Mutating a minibinder against a putative bacterial acyl carrier protein

The target is a putative acyl carrier protein from bacteria.

Target sequence: MNAKSQPPVRETILRVLSDVVPNADTQAIKPDISFHDQIELDSIDFLRLMMSLEKELGVTIFDFDYPKLSTLKGCENYLTERATTAA

Starting binder sequence: SRRLRRRAARLARKLIRMIRRLGSRRFRRGLEVLERHLRMVDPDDEEVNRFIVERVGYVVDSGLEDDEDAVENALIAVLKAMTRKLEARQ

Predicted starting complex, target first:
């Protein structure tokens, strides 16, 4: 069952991604496949994505965790957990 | 400290050499940004210098100098630390 009534994290991730890689079809992204396997994304693009997500969501993303954020689903899981535990 | 600064500078130069030796297109923009940021960041900034020593030192000490993913992770970590410092100065 898809619970998607308000996933502002996913919407934010896709918007930021389309800003960083404007040639990518972000609406076609498969959530469980690495961004590197679906779109052209170099090291600067990935860094920009991570830093923009931190800024937009007011969270910290630890650099050791970057491999966990290589997929849309991974970004959602990581950022949702961090946003709900922010005190 | 002067010792931390010298070690960080040595490891930053080594990171640049590793990236150039690997020659991958994934690094071309990152190398330009790294070199620019290294000119702009305070060479005595202990936080940045510790990040360089820690992340680049890990790649060297673990024998991962030819591993593109390991080198990329070090590059990204160092760039993030420097970008944050440069943004904080504004």
């Amino acid at each position: 069952m898809n619970a998607k009534s308000q996933p502002p994290v996913r919407e934010t991730i896709l918007r930021v991604l389309s800003d960083v890689v404007p040639n990518a079809d972000t609406q076609a992204i498969k959530p469980d496949i690495s961004f590197h396997d679906q779109i052209e994304l170099d090291s600067i693009d990935f860094l920009r994505l991570m830093m923009s997500l931190e800024k937009e969501l007011g969270v910290t993303i630890f650099d050791f965790d970057y491999p966990k954020l290589s997929t849309l689903k991974g970004c959602e899981n990581y950022l949702t957990e961090r946003a709900t535990t922010a005190a | 400290s002067r010792r931390l600064r010298r070690r960080a500078a040595r490891l930053a130069r080594k990171l640049i050499r590793m990236i150039r030796r690997l020659g991958s297109r994934r690094f071309r923009r990152g190398l330009e940004v790294l070199e620019r940021h290294l000119r702009m960041v305070d060479p005595d900034d202990e936080e940045v210098n510790r990040f360089i020593v820690e992340r680049v030192g890990y790649v060297v000490d673990s024998g991962l100098e030819d591993d593109e993913d390991a080198v990329e992770n070090a590059l990204i970590a160092v760039l993030k630390a420097m970008t944050r410092k440069l943004e904080a100065r504004q």

All structures and binding outcomes here are computer predictions, not measurements.

1. The binder's Arg55 forms a salt bridge with target Asp63 and rests on Phe64. Its Lys80 pairs with target Glu54, lies against Leu47 and Tyr66, and hydrogen-bonds to Tyr66 and the Ile61 backbone. Does Arg55→Met with Lys80→Arg raise, lower or preserve predicted binding? Result: It preserves it, and the starting design remains the running best. Met55 touches target Asp63 and Phe64, while Arg80 bridges to both Glu54 and Asp63, perhaps replacing the lost charge pair.

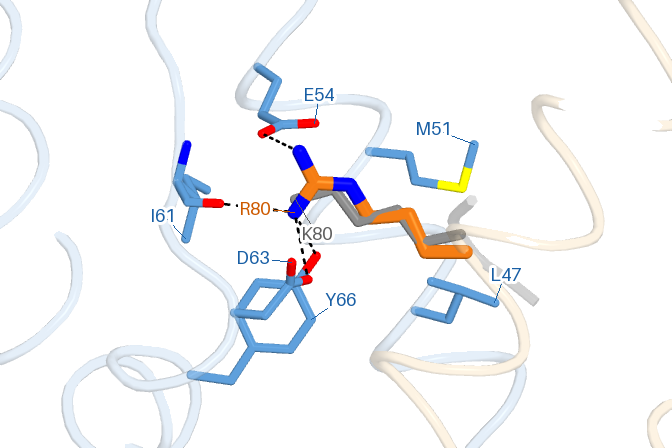
Lys80→Arg, with the old side chain gray, the new one orange, and target Leu47, Met51, Glu54, Ile61, Asp63 and Tyr66 blue. The close-ups each come from a single predicted structure, whose polar contacts are dashed; the discussion ignores those that don't recur across predictions.

2. Binder Arg29, on helix 2, forms salt bridges with target Asp42 and Asp45 and leans on Ile44, while binder Arg55 meets Asp63 and Phe64. What is the expected effect of Arg29→Lys with Arg55→Ser? Result: Binding is expected to diminish, and no reliable complex emerges. Lysine keeps the charge but may not span two carboxylates as arginine does, although either mutation could be responsible.

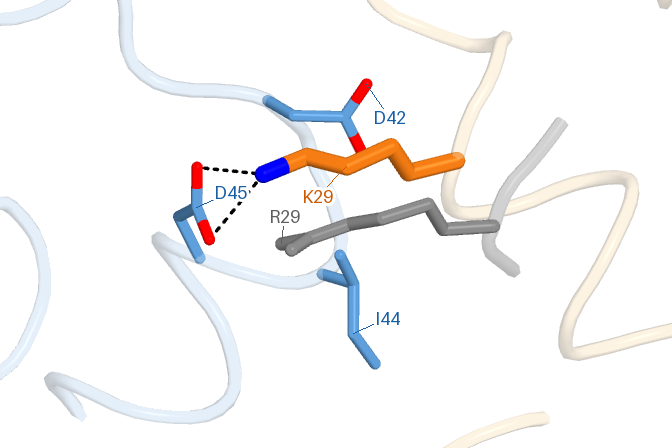
Arg29→Lys beside target Asp42, Ile44 and Asp45.

3. Does Arg29→Phe alone, replacing the binder's contact with target Asp42, Ile44 and Asp45, hurt predicted binding? Result: Yes, it hurts, and the binder's placement becomes uncertain. A phenyl ring could in principle cover Ile44 but cannot form salt bridges, which suggests that pairing with the aspartates matters.

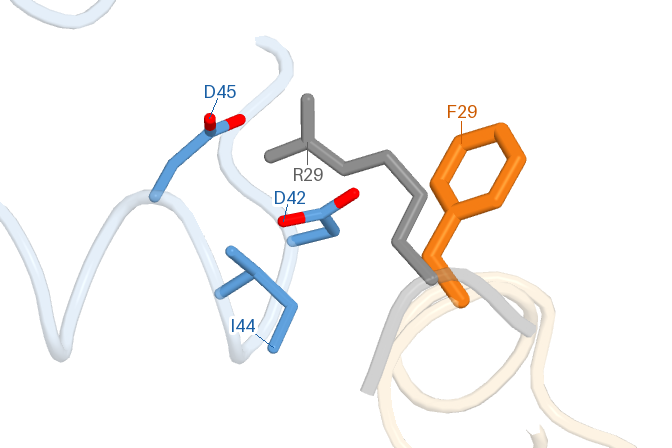
Arg29→Phe with target Asp42, Ile44 and Asp45.

4. If you try Arg55→Ile, at the helix 3 position facing target Asp63 and Phe64, what would you anticipate? Result: Essentially no change in predicted binding. Ile55 keeps the Phe64 contact without the salt bridge, and binder Ile76 slips off target Ser43. The charge at position 55 seems dispensable when an aliphatic side chain still meets the ring.

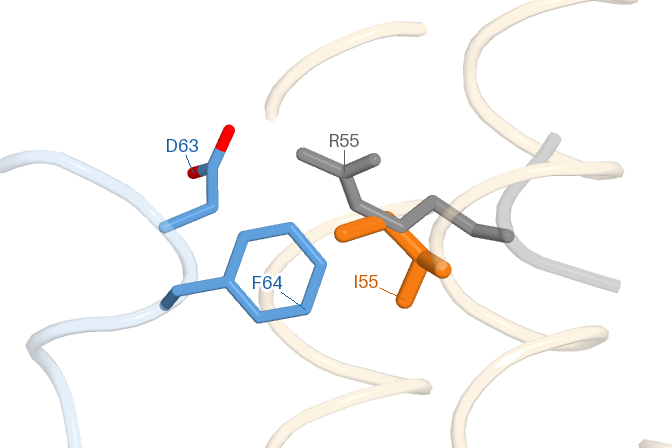
Arg55→Ile beside target Asp63 and Phe64.

5. Binder Lys80, on helix 4, reaches target Leu47, Glu54, Ile61 and Tyr66. Does Lys80→Leu compromise recognition of the target? Result: No, predicted recognition is about the same, and the mutation is not kept. Leu80 gives up the salt bridge and hydrogen bonds but nestles against target Leu47, Met51 and Tyr66. Nonpolar packing plausibly makes up for the polar contacts.

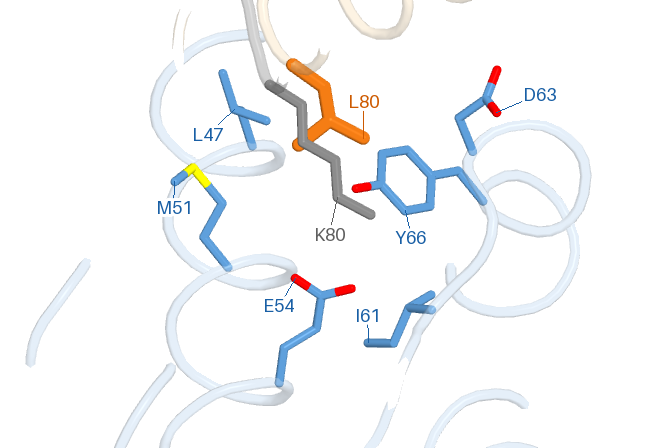
Lys80→Leu among target Leu47, Met51, Glu54, Ile61, Asp63 and Tyr66.

6. Binder Gly30, on helix 2, only grazes target Ile44. Is Gly30→Tyr expected to increase affinity? Result: No, a decrease is expected. Tyr30 lies against target Ser43 and Ile44 and hydrogen-bonds to the Ser43 backbone, but binder Arg29 loses its contact with Ile44. The ring may crowd a close approach between the proteins, costing more than its new contacts return.

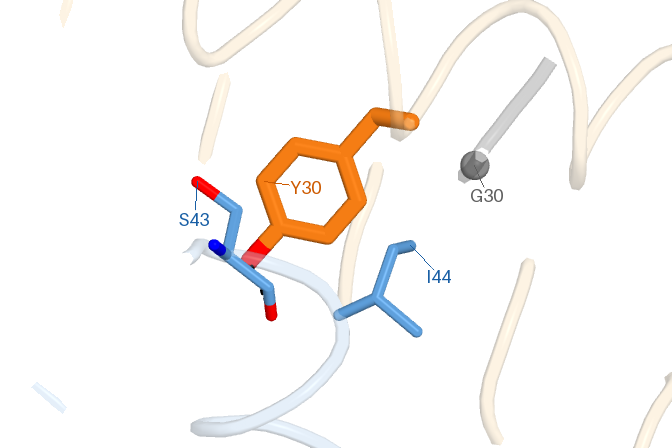
Gly30→Tyr beside target Ser43 and Ile44.

7. Binder Arg29 holds target Asp42 and Asp45, and binder Ala77, on helix 4, sits against Asp63. Does Arg29→Tyr with Ala77→Tyr raise, lower or preserve predicted binding? Result: It lowers it, leaving no dependable arrangement to inspect. The decline fits the other replacements of Arg29, so any cost of extra bulk at position 77 cannot be separated out.

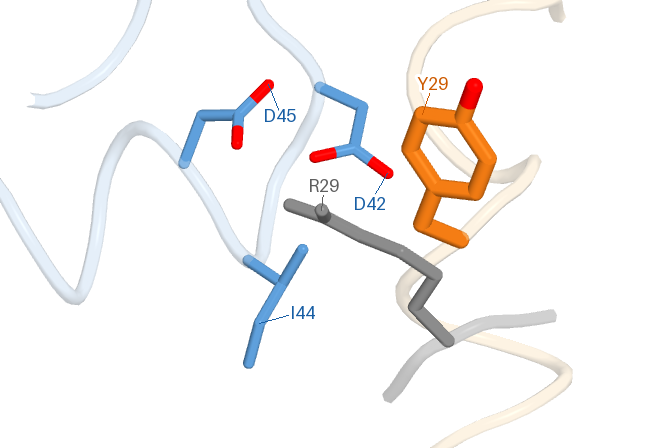
Arg29→Tyr near target Asp42, Ile44 and Asp45.

8. At the same two aspartate-facing binder positions, what is the expected effect of Arg29→Ser with Ala77→Lys? Result: Weaker binding is expected, and the new contacts cannot be assigned. Serine is probably too short to reach both target Asp42 and Asp45, and it has no charge. Whatever attraction Lys77 might offer target Asp63 does not rescue the variant.

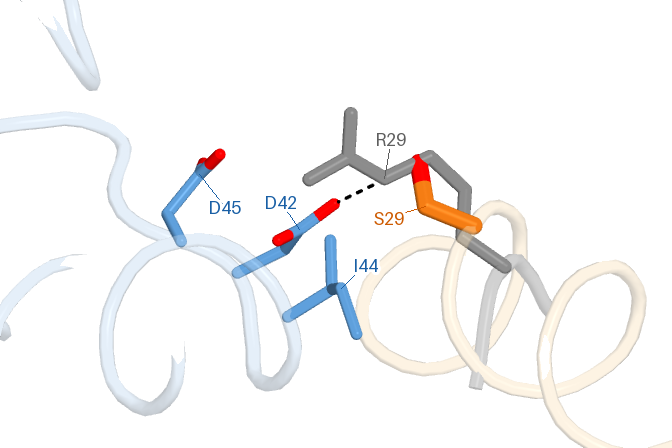
Arg29→Ser with target Asp42, Ile44 and Asp45.

9. Does Gly30→Gln, where the binder just brushes target Ile44, hurt predicted binding? Result: Yes, severely, and the model finds no convincing way to dock it. Since flexible, polar glutamine and aromatic tyrosine both do worse than glycine, a shortage of room is the likely problem.

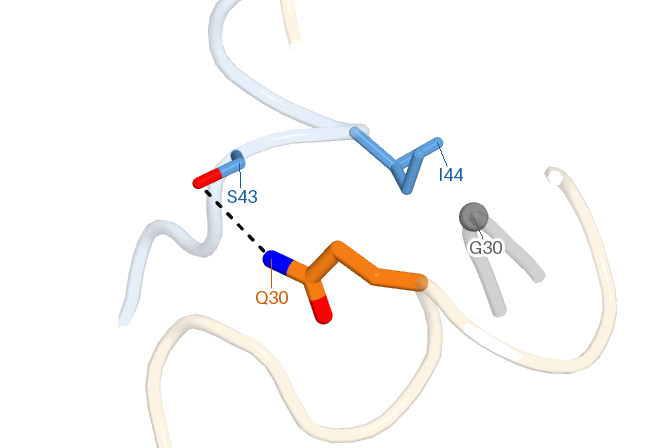
Gly30→Gln beside target Ser43 and Ile44.

10. Binder Ile16, on helix 1, has no lasting contact with the target. What would you anticipate from Ile16→Val? Result: Essentially no change in modelled binding. Val16 also stays clear of the target, and removing one methylene group here probably leaves the binding face undisturbed.

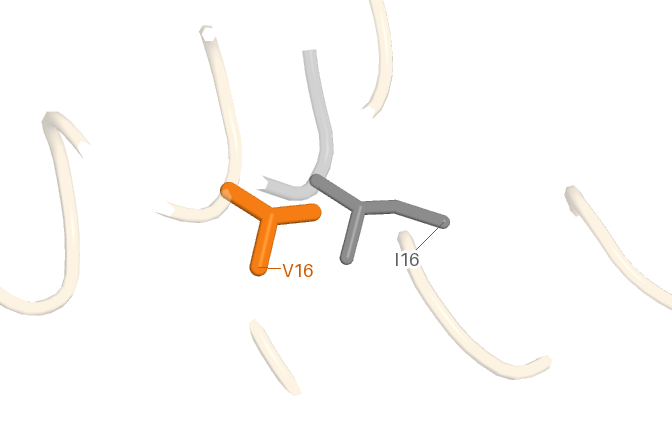
Ile16→Val, with no target residue close enough to be drawn.

11. Does Arg55→Phe, at the binder's contact with target Asp63 and Phe64, compromise recognition? Result: Yes, predicted recognition is badly compromised, with no trustworthy bound structure. Losing the salt bridge is unlikely to explain this, because isoleucine is tolerated, as is methionine alongside Arg80. The broad, rigid ring may simply not fit.

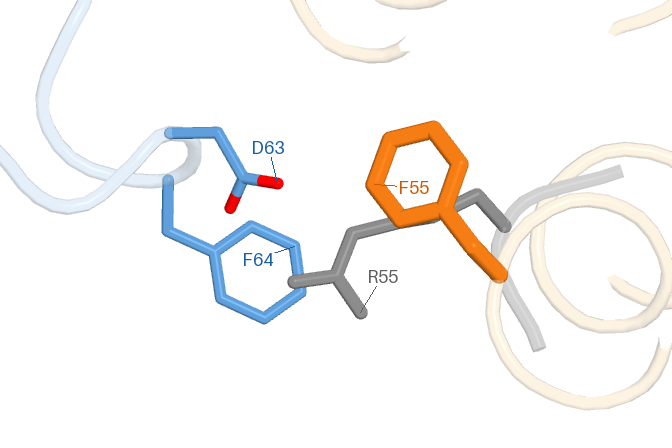
Arg55→Phe, laid onto the earlier design's pose, with target Asp63 and Phe64.

12. Binder Ile76, on helix 4, presses against target Ser43, Leu47 and Tyr66. Is Ile76→Ser expected to increase affinity? Result: No, about the same affinity is expected. Ser76 retains only the Tyr66 contact, and binder Lys80 loses touch with target Leu47. The contacts do not explain why so much packing can go at so little cost.

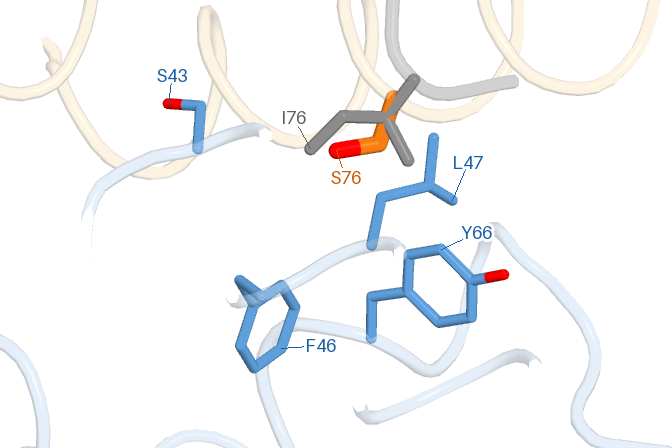
Ile76→Ser among target Ser43, Phe46, Leu47 and Tyr66.

13. On binder helix 4, Ala77 touches target Asp63 and Arg84 forms a salt bridge with target Glu54. Does Ala77→Asp with Arg84→Ile raise, lower or preserve predicted binding? Result: It lowers it sharply, and the complex is no longer well defined. One mutation would set two carboxylates side by side and the other removes a charge pair. Both plausibly suit this acidic surface poorly, but neither is tested alone.

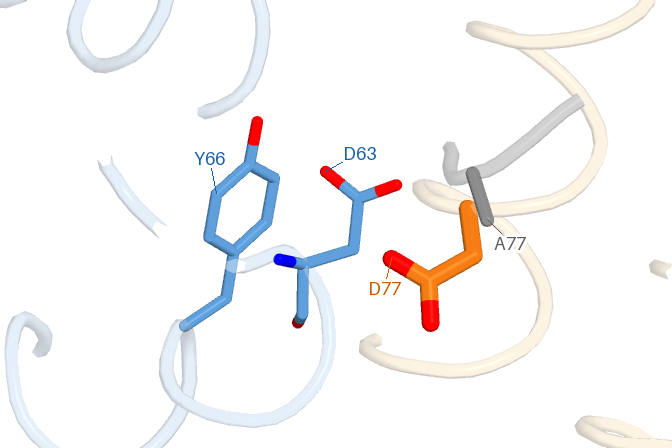
Ala77→Asp near target Asp63 and Tyr66.

14. Binder Gly30 skims target Ile44, while binder Lys80 pairs with Glu54 and contacts Leu47, Ile61 and Tyr66. What is the expected effect of Gly30→Pro with Lys80→Glu? Result: Binding is expected to diminish, so the starting design is still the running best. With no reliable docking, the cause is open: proline may distort helix 2, and glutamate may repel target Glu54.

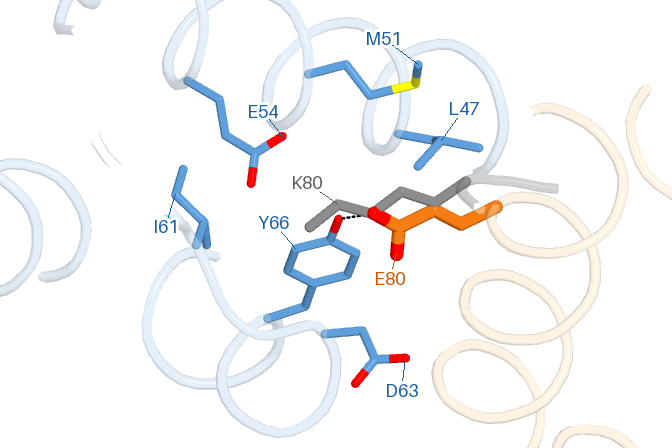
Lys80→Glu among target Leu47, Met51, Glu54, Ile61, Asp63 and Tyr66.

15. Binder Asn73, on helix 4, makes no consistent contact with the target. Does Asn73→His hurt predicted binding? Result: No, it helps, and this variant becomes the running best. His73 settles against target Tyr66 and Pro67. Its flat imidazole probably offers those two rings a surface that asparagine cannot, widening the interface.

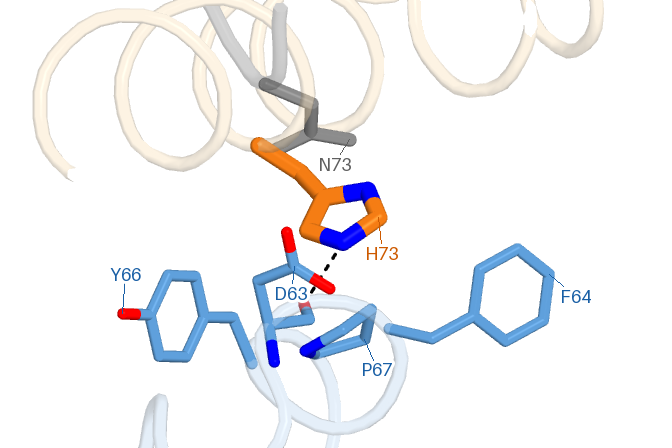
Asn73→His with target Asp63, Phe64, Tyr66 and Pro67.

16. In the new running best, Arg26 on helix 2 rests on target His36 and hydrogen-bonds through its backbone to Ser43. Binder Leu79, on helix 4, lightly touches target Ile44 and Leu47. What would you anticipate from Arg26→Met with Leu79→Ser? Result: A large decline in predicted binding. Met26 keeps the backbone bonds but leaves His36, Ser79 only grazes Leu47, and binder Glu72 and Ile76 both lose target Ser43. The fit around that serine seems to loosen, through either mutation or both.

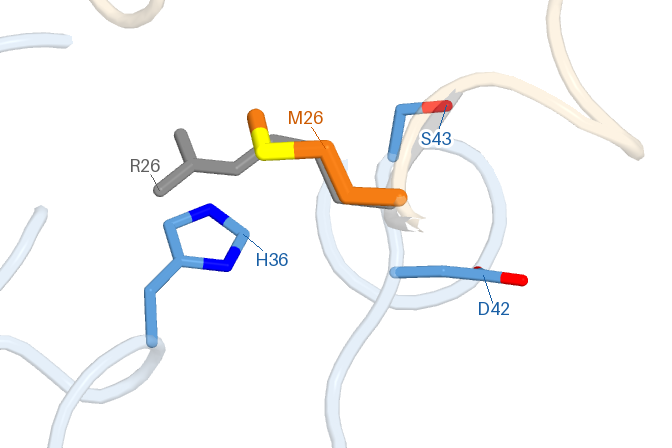
Arg26→Met near target His36, Asp42 and Ser43.

17. Ile76 of the running best contacts target Ser43, Phe46, Leu47 and Tyr66. Does Ile76→Val compromise recognition? Result: No, predicted recognition improves greatly, and Val76 joins His73 in the running best. Valine touches the same four residues. Binder Leu79 now packs against target Leu47 and binder Arg26 gains a hydrogen bond to target His36, although binder Glu72 loses its bond to Ser43. The smaller side chain may let the helix sit closer while keeping nonpolar contacts that serine, tried before His73 was present, gives up.

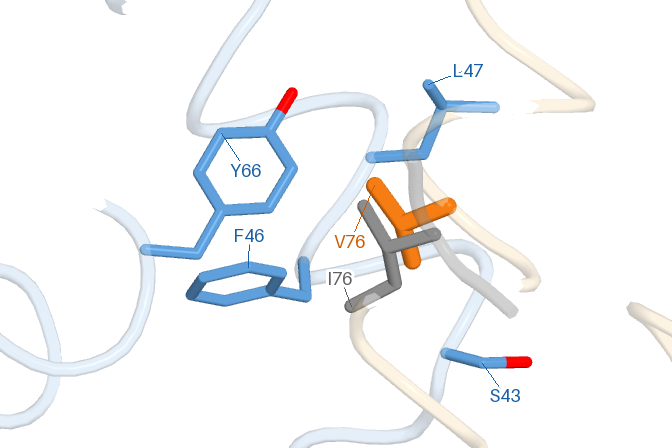
Ile76→Val among target Ser43, Phe46, Leu47 and Tyr66.

18. Binder Phe27, on helix 2, and Phe51, on helix 3, make only glancing contact with target Ser43 and Asp63, respectively. Is Phe27→Leu with Phe51→Val expected to increase affinity? Result: Yes, an increase is expected, and both mutations are kept. The new side chains remain at the margin, but the backbone of binder Gly30 gains a hydrogen bond to target Ser43, while binder Arg26 loses its hydrogen bond to His36. The benefit may come indirectly, from repacking of the binder's helices, and cannot be assigned to one mutation.

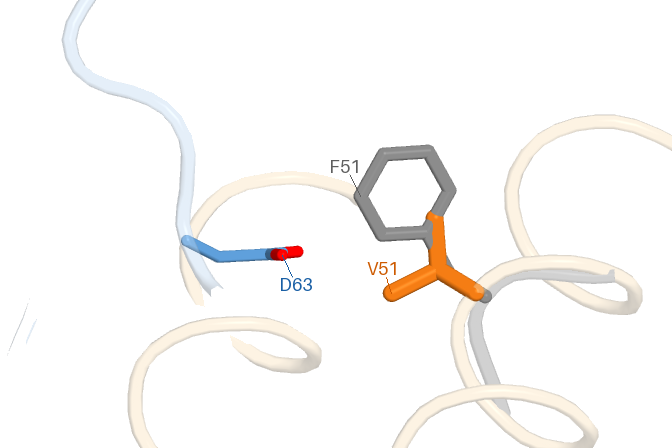
Phe51→Val beside target Asp63.

The best design overall carries Phe27→Leu, Phe51→Val, Asn73→His and Ile76→Val. It is predicted to bind far better than the start, with a confidently modelled interface.

Final binder sequence: SRRLRRRAARLARKLIRMIRRLGSRRLRRGLEVLERHLRMVDPDDEEVNRVIVERVGYVVDSGLEDDEDAVEHALVAVLKAMTRKLEARQ

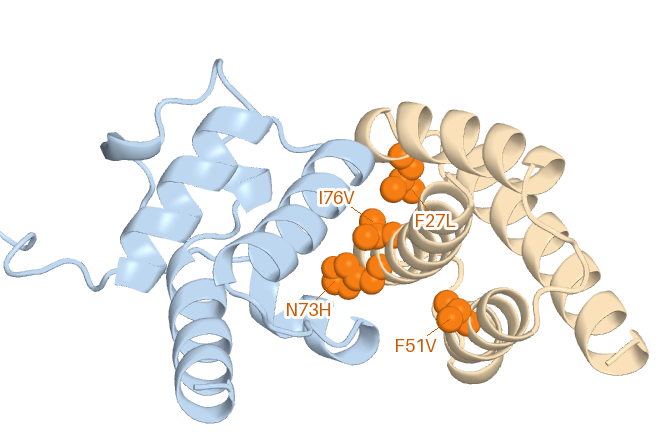
The whole final complex, with the target pale blue, the binder pale orange and the side chains that differ from the start as orange spheres.

What does this target want from a binder? The predictions favor compact packing on its nonpolar patch, flanked by positive charges facing its acidic residues. On binder helix 4, that means valine at 76 against target Phe46, Leu47 and Tyr66, histidine at 73 against Tyr66 and Pro67, and Leu79 and Thr83 covering target Leu47 and Met51. Binder Lys80 and Arg84 pair with target Glu54, though leucine serves about as well at 80.

On helix 2, the predictions favor arginine at 29 for target Asp42 and Asp45, and glycine at 30, with the backbone at 26 and 30 close enough to bond to target Ser43. Binder position 55 accepts arginine or an aliphatic side chain against target Phe64, and smaller nonpolar residues at 27 and 51 help as a pair.

They argue against replacing Arg29, adding bulk at 30 or placing phenylalanine at 55. Acidic residues at 77 or 80, and methionine at 26 with serine at 79, also look unfavorable, although that evidence comes only from double mutations.